The target is the C-type lectin lectoxin-Lio2, from Erythrolamprus poecilogyrus.

Target sequence: DPQCLPGWSSSDGYCYKVFKEYKRWDDAEMFCRQEVEGGHLVSIHSKTEAKFLARLVFRKFILLNVWIGLSSPGKHGIWRWSDGSSFYYTSWAFGEPNNFLWNEYCVGLMSITGHRKWSDQNCRSKRYFICKAQPQSEGSTW

Starting minibinder: MTRKQKILKEMEAAEKEYHKVLPKLKTEEDKIYLEKAFNHFRARKAYFAANVPDTDDDDDEDPDEREYLLAWAKEVIKAFLKIMKRLLKKAKKQ

In silico complex, binder last:
Amino acid sequence: DPQCLPGWSSSDGYCYKVFKEYKRWDDAEMFCRQEVEGGHLVSIHSKTEAKFLARLVFRKFILLNVWIGLSSPGKHGIWRWSDGSSFYYTSWAFGEPNNFLWNEYCVGLMSITGHRKWSDQNCRSKRYFICKAQPQSEGSTW
Amino acid sequence: MTRKQKILKEMEAAEKEYHKVLPKLKTEEDKIYLEKAFNHFRARKAYFAANVPDTDDDDDEDPDEREYLLAWAKEVIKAFLKIMKRLLKKAKKQ
Repeated sequence: DPQCLPGWSSSDGYCYKVFKEYKRWDDAEMFCRQEVEGGHLVSIHSKTEAKFLARLVFRKFILLNVWIGLSSPGKHGIWRWSDGSSFYYTSWAFGEPNNFLWNEYCVGLMSITGHRKWSDQNCRSKRYFICKAQPQSEGSTW
Repeated sequence: MTRKQKILKEMEAAEKEYHKVLPKLKTEEDKIYLEKAFNHFRARKAYFAANVPDTDDDDDEDPDEREYLLAWAKEVIKAFLKIMKRLLKKAKKQ
């Protein structure tokens, strides 16, 4: 019985929400963790999930890049999802990642590609972002 | 004409409108802003052109991606036109 909090969108067993708050990557990840139990910046594991996310931001931020949960901690070119999920699906834009100016270690959806492709970007840039969480369990107590 | 071709003609019309609007703006800051928006618009037009097949045929390899990009391109046009309308209104006010 997966359920998503009010204002969150359900897709394929997960819950998603776009936040119109302008944050650096680290601050956006912390926001997601604080906003909902088990929340993180969005991970993307399939073309279907990528299409859903593009549609989710489509009417809100058509001209703006958006943070996702991919980063390269330690700046070694090893990409990891902030939620700890396996990194195997990729959707890099042509010529990406390029580590432009040697300071691009976080990843966003490129509005120029209709939010379908990824680019590495400066983690200190402030962008809107997407949180992902698992649905709440039945029998939750508080 | 295919839906792709119709959208490309609409994009071309928006590009022509840009050239009419740019000289009407009153400040260098607004001109620079519109020039950046135009460059981004051209980049989106190029992506659309490269990634949408020139057919309405159901045999297309990924027809739901085609439908997404067709809808996306229409919204890109609307967004660019709105920027130009807003800047023209600002220029007329001052």

All structures and binding outcomes here come from prediction, and none has been measured.

What happens when the starting binder takes D62->S and A71->F?

Predicted binding is reduced, so the start remains the working design. The swaps remove a loop charge and add an aromatic ring to helix 3, but neither version is placed reliably on the target, so contacts cannot explain the loss.

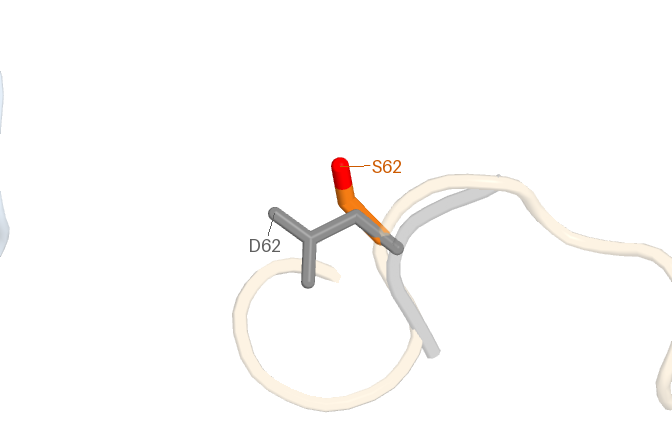
D62->S, with the old binder laid onto the new pose, the old side chain gray and the new orange; target residues, blue in close-ups, are too distant to appear. Here and below, any dashes link polar atoms that lie close in one sampled model; the discussion ignores those that don't recur across predictions.

How does W72->R fare in helix 3?

It is a predicted loss and is dropped. A large aromatic side chain gives way to a positive one, again with no trustworthy pose to interpret.

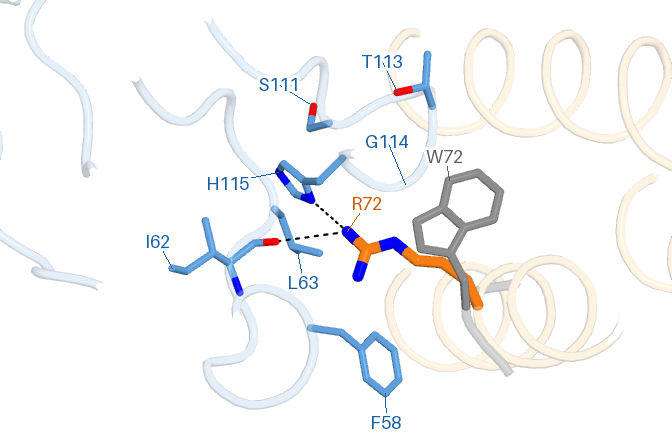
W72->R, with target F58, I62, L63, S111 and T113.

What comes of H40->W and R44->A in helix 2, with A71->K in helix 3?

This is a far better predicted binder and becomes the working design. A credible pose emerges: binder W40 lies against target I62, L63 and I112 and hydrogen-bonds to S111. Binder A44 grazes target I112, and binder K71 grazes target F58. Tryptophan's broad ring and NH donor plausibly suit this greasy patch with a polar edge, though the three swaps share the credit.

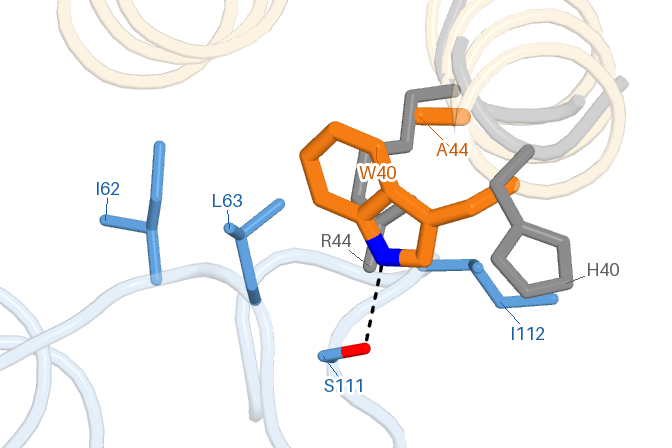
H40->W and R44->A, with target I62, L63, S111 and I112.

What does W40->L do on its own?

Predicted binding is reduced, and W40 stays. Leucine keeps target I112 but loses I62, L63 and the S111 hydrogen bond, while binder E75 gains a salt bridge to target R59. Being hydrophobic is apparently not enough at position 40.

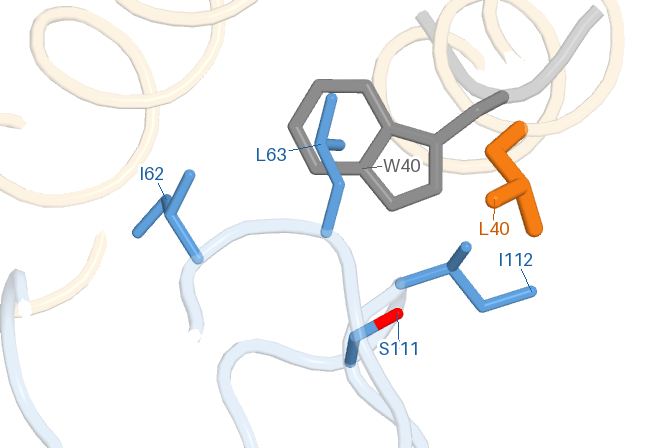
W40->L, with target I62, L63, S111 and I112.

What about A44->N, D62->Q and Y68->Q?

They bring a large predicted loss and are discarded. In the working design, binder D62 forms salt bridges with target K47 and K51. Binder Y68, in helix 3, rests against target A54, R55, F58, G114 and R116 and hydrogen-bonds to the G114 backbone. The variant has no dependable pose, perhaps because both charge and ring are gone.

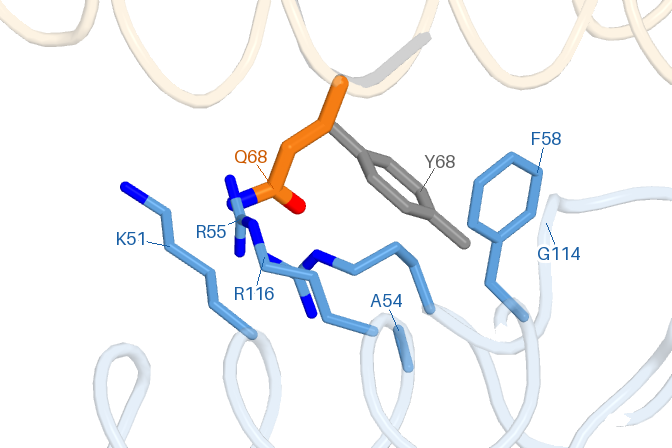
Y68->Q laid onto the earlier pose, with target A54, R55, F58, G114 and R116.

How do Y68->F and E75->Q play out in helix 3?

The result is a far poorer predicted binder, so neither is kept. Lacking the hydroxyl, binder F68 loses the hydrogen bond to target G114, along with packing on G114 and F58. Binder Q75 still meets target F58, while binder Y47 leaves target I112. The hydroxyl may help seat the ring, but the lost charge at 75 could also matter.

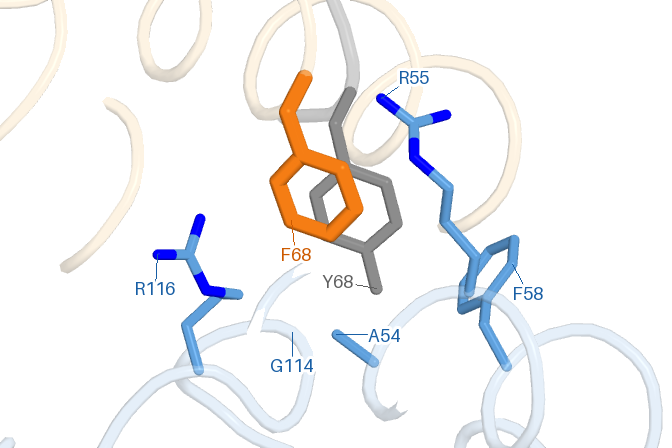
Y68->F, with target A54, R55, F58, G114 and R116.

What follows from A37->Q in helix 2?

Predicted binding is improved, and Q37 joins the working design. Neither alanine nor the longer, polar glutamine holds a lasting contact with the target, and binder Y47 stops packing against target I112. The contacts do not explain this gain.

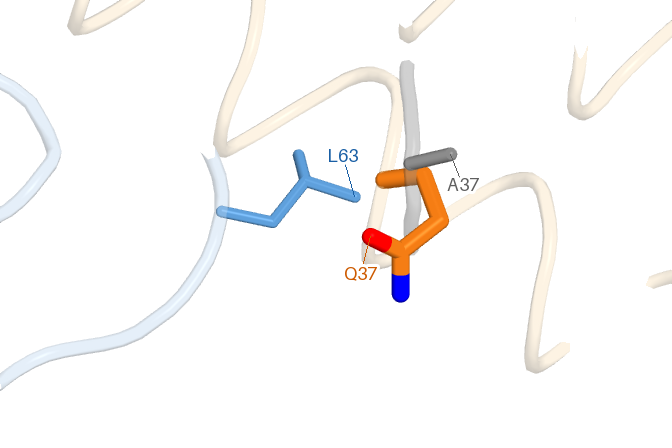
A37->Q, with target L63.

What if Y47->W, D62->A and L69->M come together?

Predicted binding is greatly reduced, and the swaps are dropped. In the working design, binder Y47 in helix 2 lies against target T113 and K117, while binder L69 in helix 3 has no regular partner. The variant cannot be placed reliably; extra bulk at 47 or removal of the binder's D62 salt bridges could be responsible.

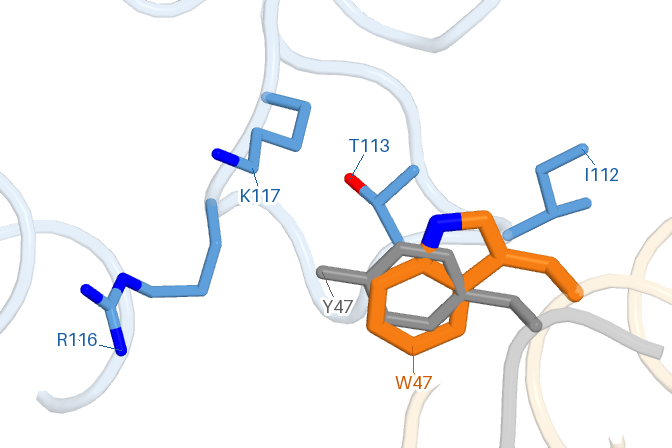
Y47->W, with target I112, T113, R116 and K117.

How does a round of Y47->H and L69->H turn out?

It gives a predicted loss, leaving the working design as it is. The binder's smaller H47 meets target I112 and T113 but not K117, and binder H69 only brushes target T113 and R116. Binder W72 trades target T113 for I62, and binder D62 loses its bridge to target K47. The cost may be spread across these shifts.

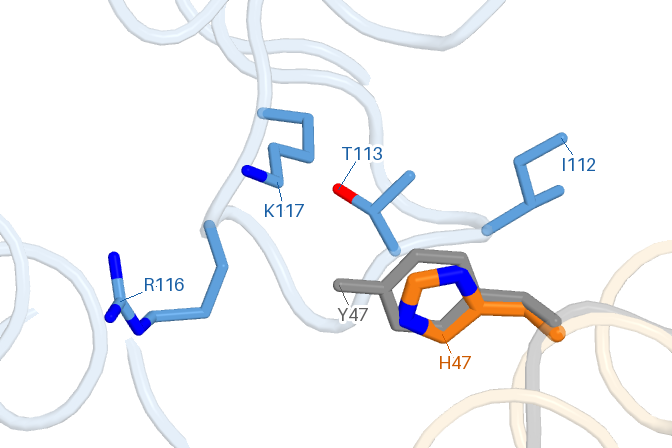
Y47->H, with target I112, T113, R116 and K117.

Where do D62->Y and Y68->I lead?

They lead to a far poorer predicted binder, which is set aside. No convincing pose remains. Tyrosine lacks the charge to pair with target K47 and K51, and isoleucine's side chain cannot hydrogen-bond to target G114, so either swap could be at fault.

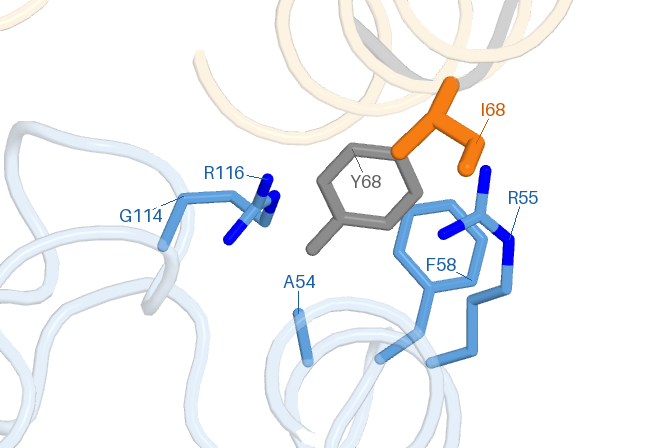
Y68->I laid onto the earlier pose, with target A54, R55, F58, G114 and R116.

What is the effect of A43->P, D64->N and E65->H?

The predicted loss is large, and none is retained. In the working design, binder A43 sits against target I112, binder D64 makes a backbone hydrogen bond with target R55, and binder E65 pairs with target R116. The variant's placement is uncertain. Proline may distort helix 2, while the other swaps strip negative charge from helix 3 beside a positive surface.

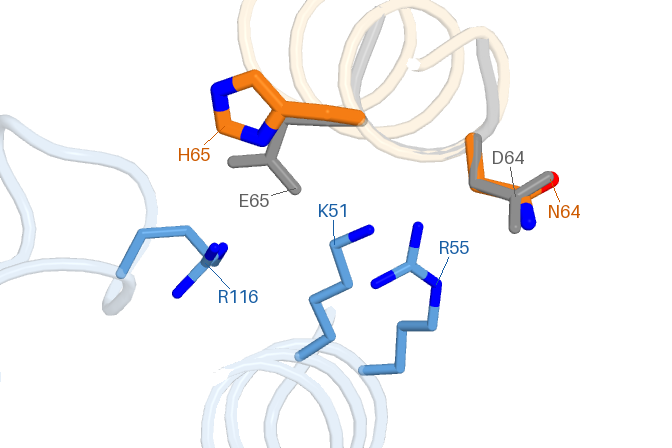
D64->N and E65->H laid onto the earlier pose, with target K51, R55 and R116.

How does the binder respond to W40->Y and Y47->D?

It is a poorer predicted binder, so both swaps are dropped. Binder D47 gains a salt bridge to target R116, and binder L69 and W72 add contacts. However, binder Y40 only skims target I112, losing L63 and S111, and binder D62 parts from target K47. As with leucine, the smaller side chain seems unable to cover tryptophan's patch.

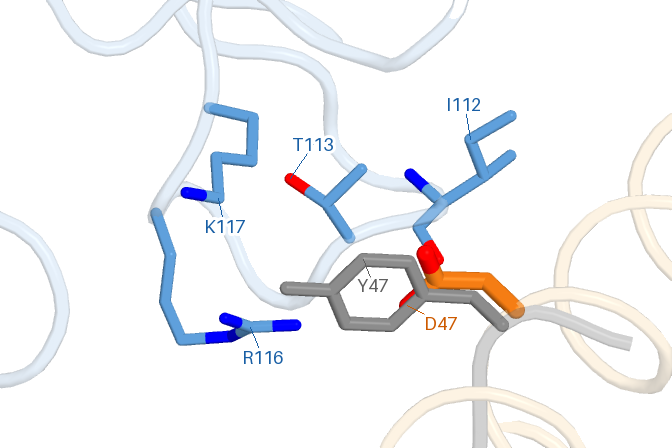
Y47->D, with target I112, T113, R116 and K117.

What do E65->Q and Y68->V produce?

They produce a large predicted loss and are not adopted. The binder no longer has a well-defined pose. Glutamine cannot form the salt bridge to target R116, and valine is probably too short to span target A54, R55 and F58.

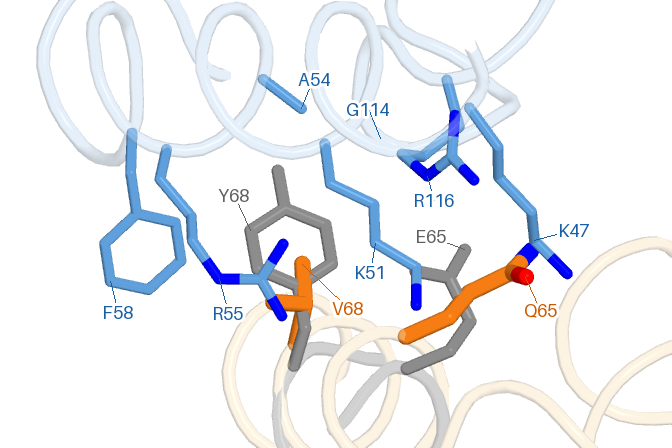
E65->Q and Y68->V laid onto the earlier pose, with target K51, A54, R55, F58, G114 and R116.

What about E28->K and W40->E, both in helix 2?

Predicted binding is sharply reduced, and the working design stands. The variant lacks a reliable pose. Binder E28 has no persistent target contact to lose, so suspicion falls on E40, which would bring a charge to the target's nonpolar L63 and I112.

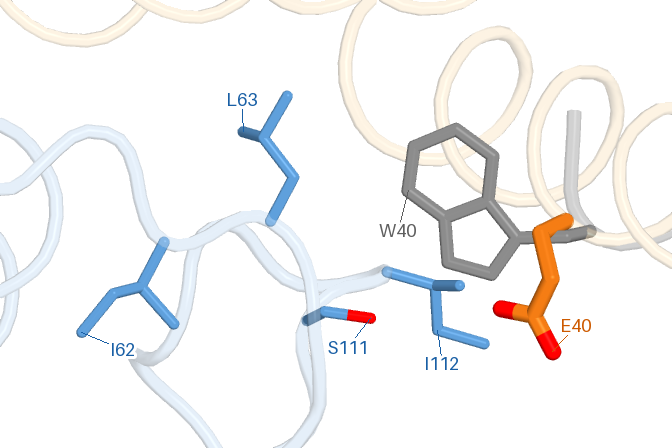
W40->E, with target I62, L63, S111 and I112.

What happens with A44->F, Y68->V and W72->D?

This is a far poorer predicted binder and is discarded. In the working design, binder W72 covers target F58, I112, T113 and G114. Removing both that ring and the binder's Y68 could explain why no credible pose survives, and phenylalanine may also crowd position 44.

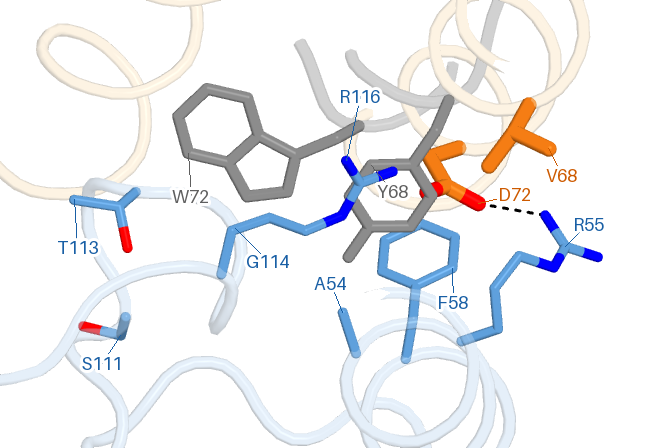
Y68->V and W72->D, with target A54, R55, F58, T113 and G114.

How do A44->S and A79->E fare?

They give a predicted gain, and both enter the working design. Binder S44, like alanine, only grazes target I112. In helix 3, binder E79 packs against target I62, which alanine scarcely reaches. Glutamate's longer carbon chain may extend the interface, though this round does not separate the swaps.

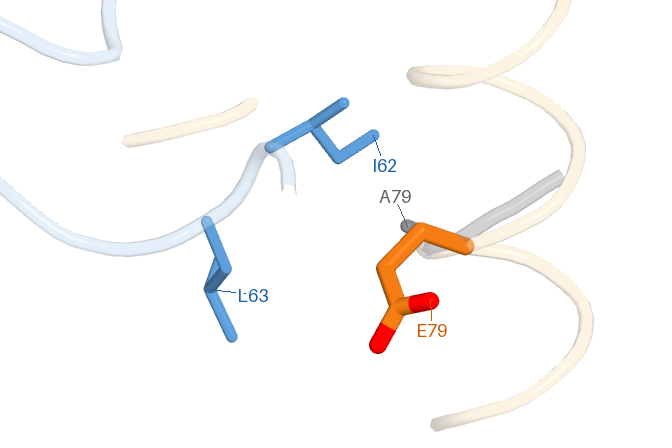
A79->E, with target I62 and L63.

What comes of S44->A, D58->P and E79->A?

Predicted binding is reduced, so S44, D58 and E79 remain. Binder A79 again makes only glancing contact with target I62, and loop position 58 has no steady partner either way. Binder Y68 gains packing on target G114, but hydrogen bonds from binder D64 to target R55 and binder Y68 to target A54 disappear. This fits a benefit from length at 79, although the proline may contribute to the loss.

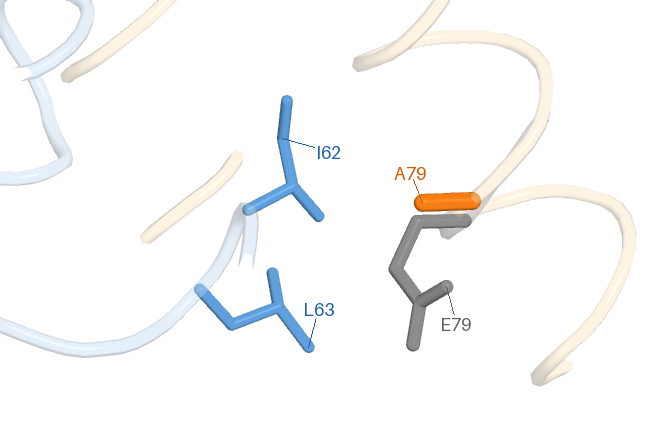
E79->A, with target I62 and L63.

What does Y68->H do on its own?

It causes a large predicted loss, and Y68 stays. Histidine keeps the hydrogen bond to target G114 and reaches R116, but loses the A54 hydrogen bond and R55 packing. Binder W40 loses its bond to target S111, and binder D64 its links to target R55, despite added packing by binder Y47 and E79. The G114 bond alone seems insufficient; tyrosine's size and hydroxyl probably work together.

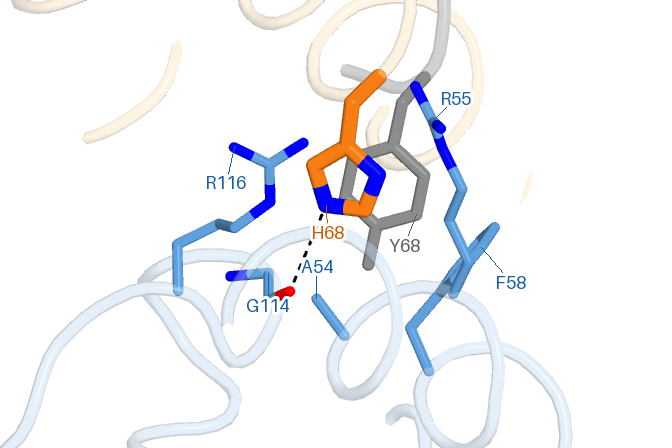
Y68->H, with target A54, R55, F58, G114 and R116.

The best design carries A37->Q, H40->W, R44->S, A71->K and A79->E. It is a far better predicted binder than the start, with a confidently modelled interface.

Final sequence: MTRKQKILKEMEAAEKEYHKVLPKLKTEEDKIYLEKQFNWFRASKAYFAANVPDTDDDDDEDPDEREYLLKWAKEVIKEFLKIMKRLLKKAKKQ

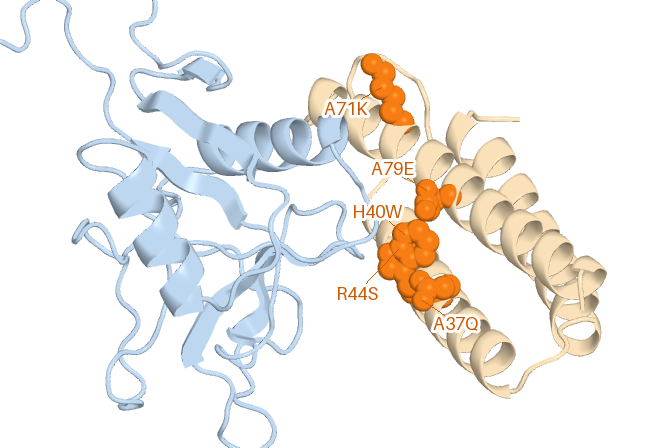
The final complex, target pale blue and binder pale orange, with side chains that differ from the start as orange spheres.

What does this target want from a binder?

The predictions favor an aromatic core. Binder W40 covers target I62, L63 and I112 and hydrogen-bonds to S111. Binder Y68 lies across target A54, R55 and F58 and bonds to the A54 and G114 backbones. Single swaps support both. Binder W72, spanning target F58 and I112 to G114, and binder Y47, on target T113 and K117, have less direct support.

Beside that core, they favor acidic side chains at binder 62, 64 and 65, facing target K47, K51, R55 and R116. Small residues at binder 43 and 44 appear to suit target I112, while glutamates at binder 75 and 79 reach the target's F58 and I62 patch. Binder Q37 is favored for no evident reason. The changes to avoid are shrinking or charging the aromatic positions, neutralizing the acidic cluster and, less certainly, putting proline at 43 or bulk at 44.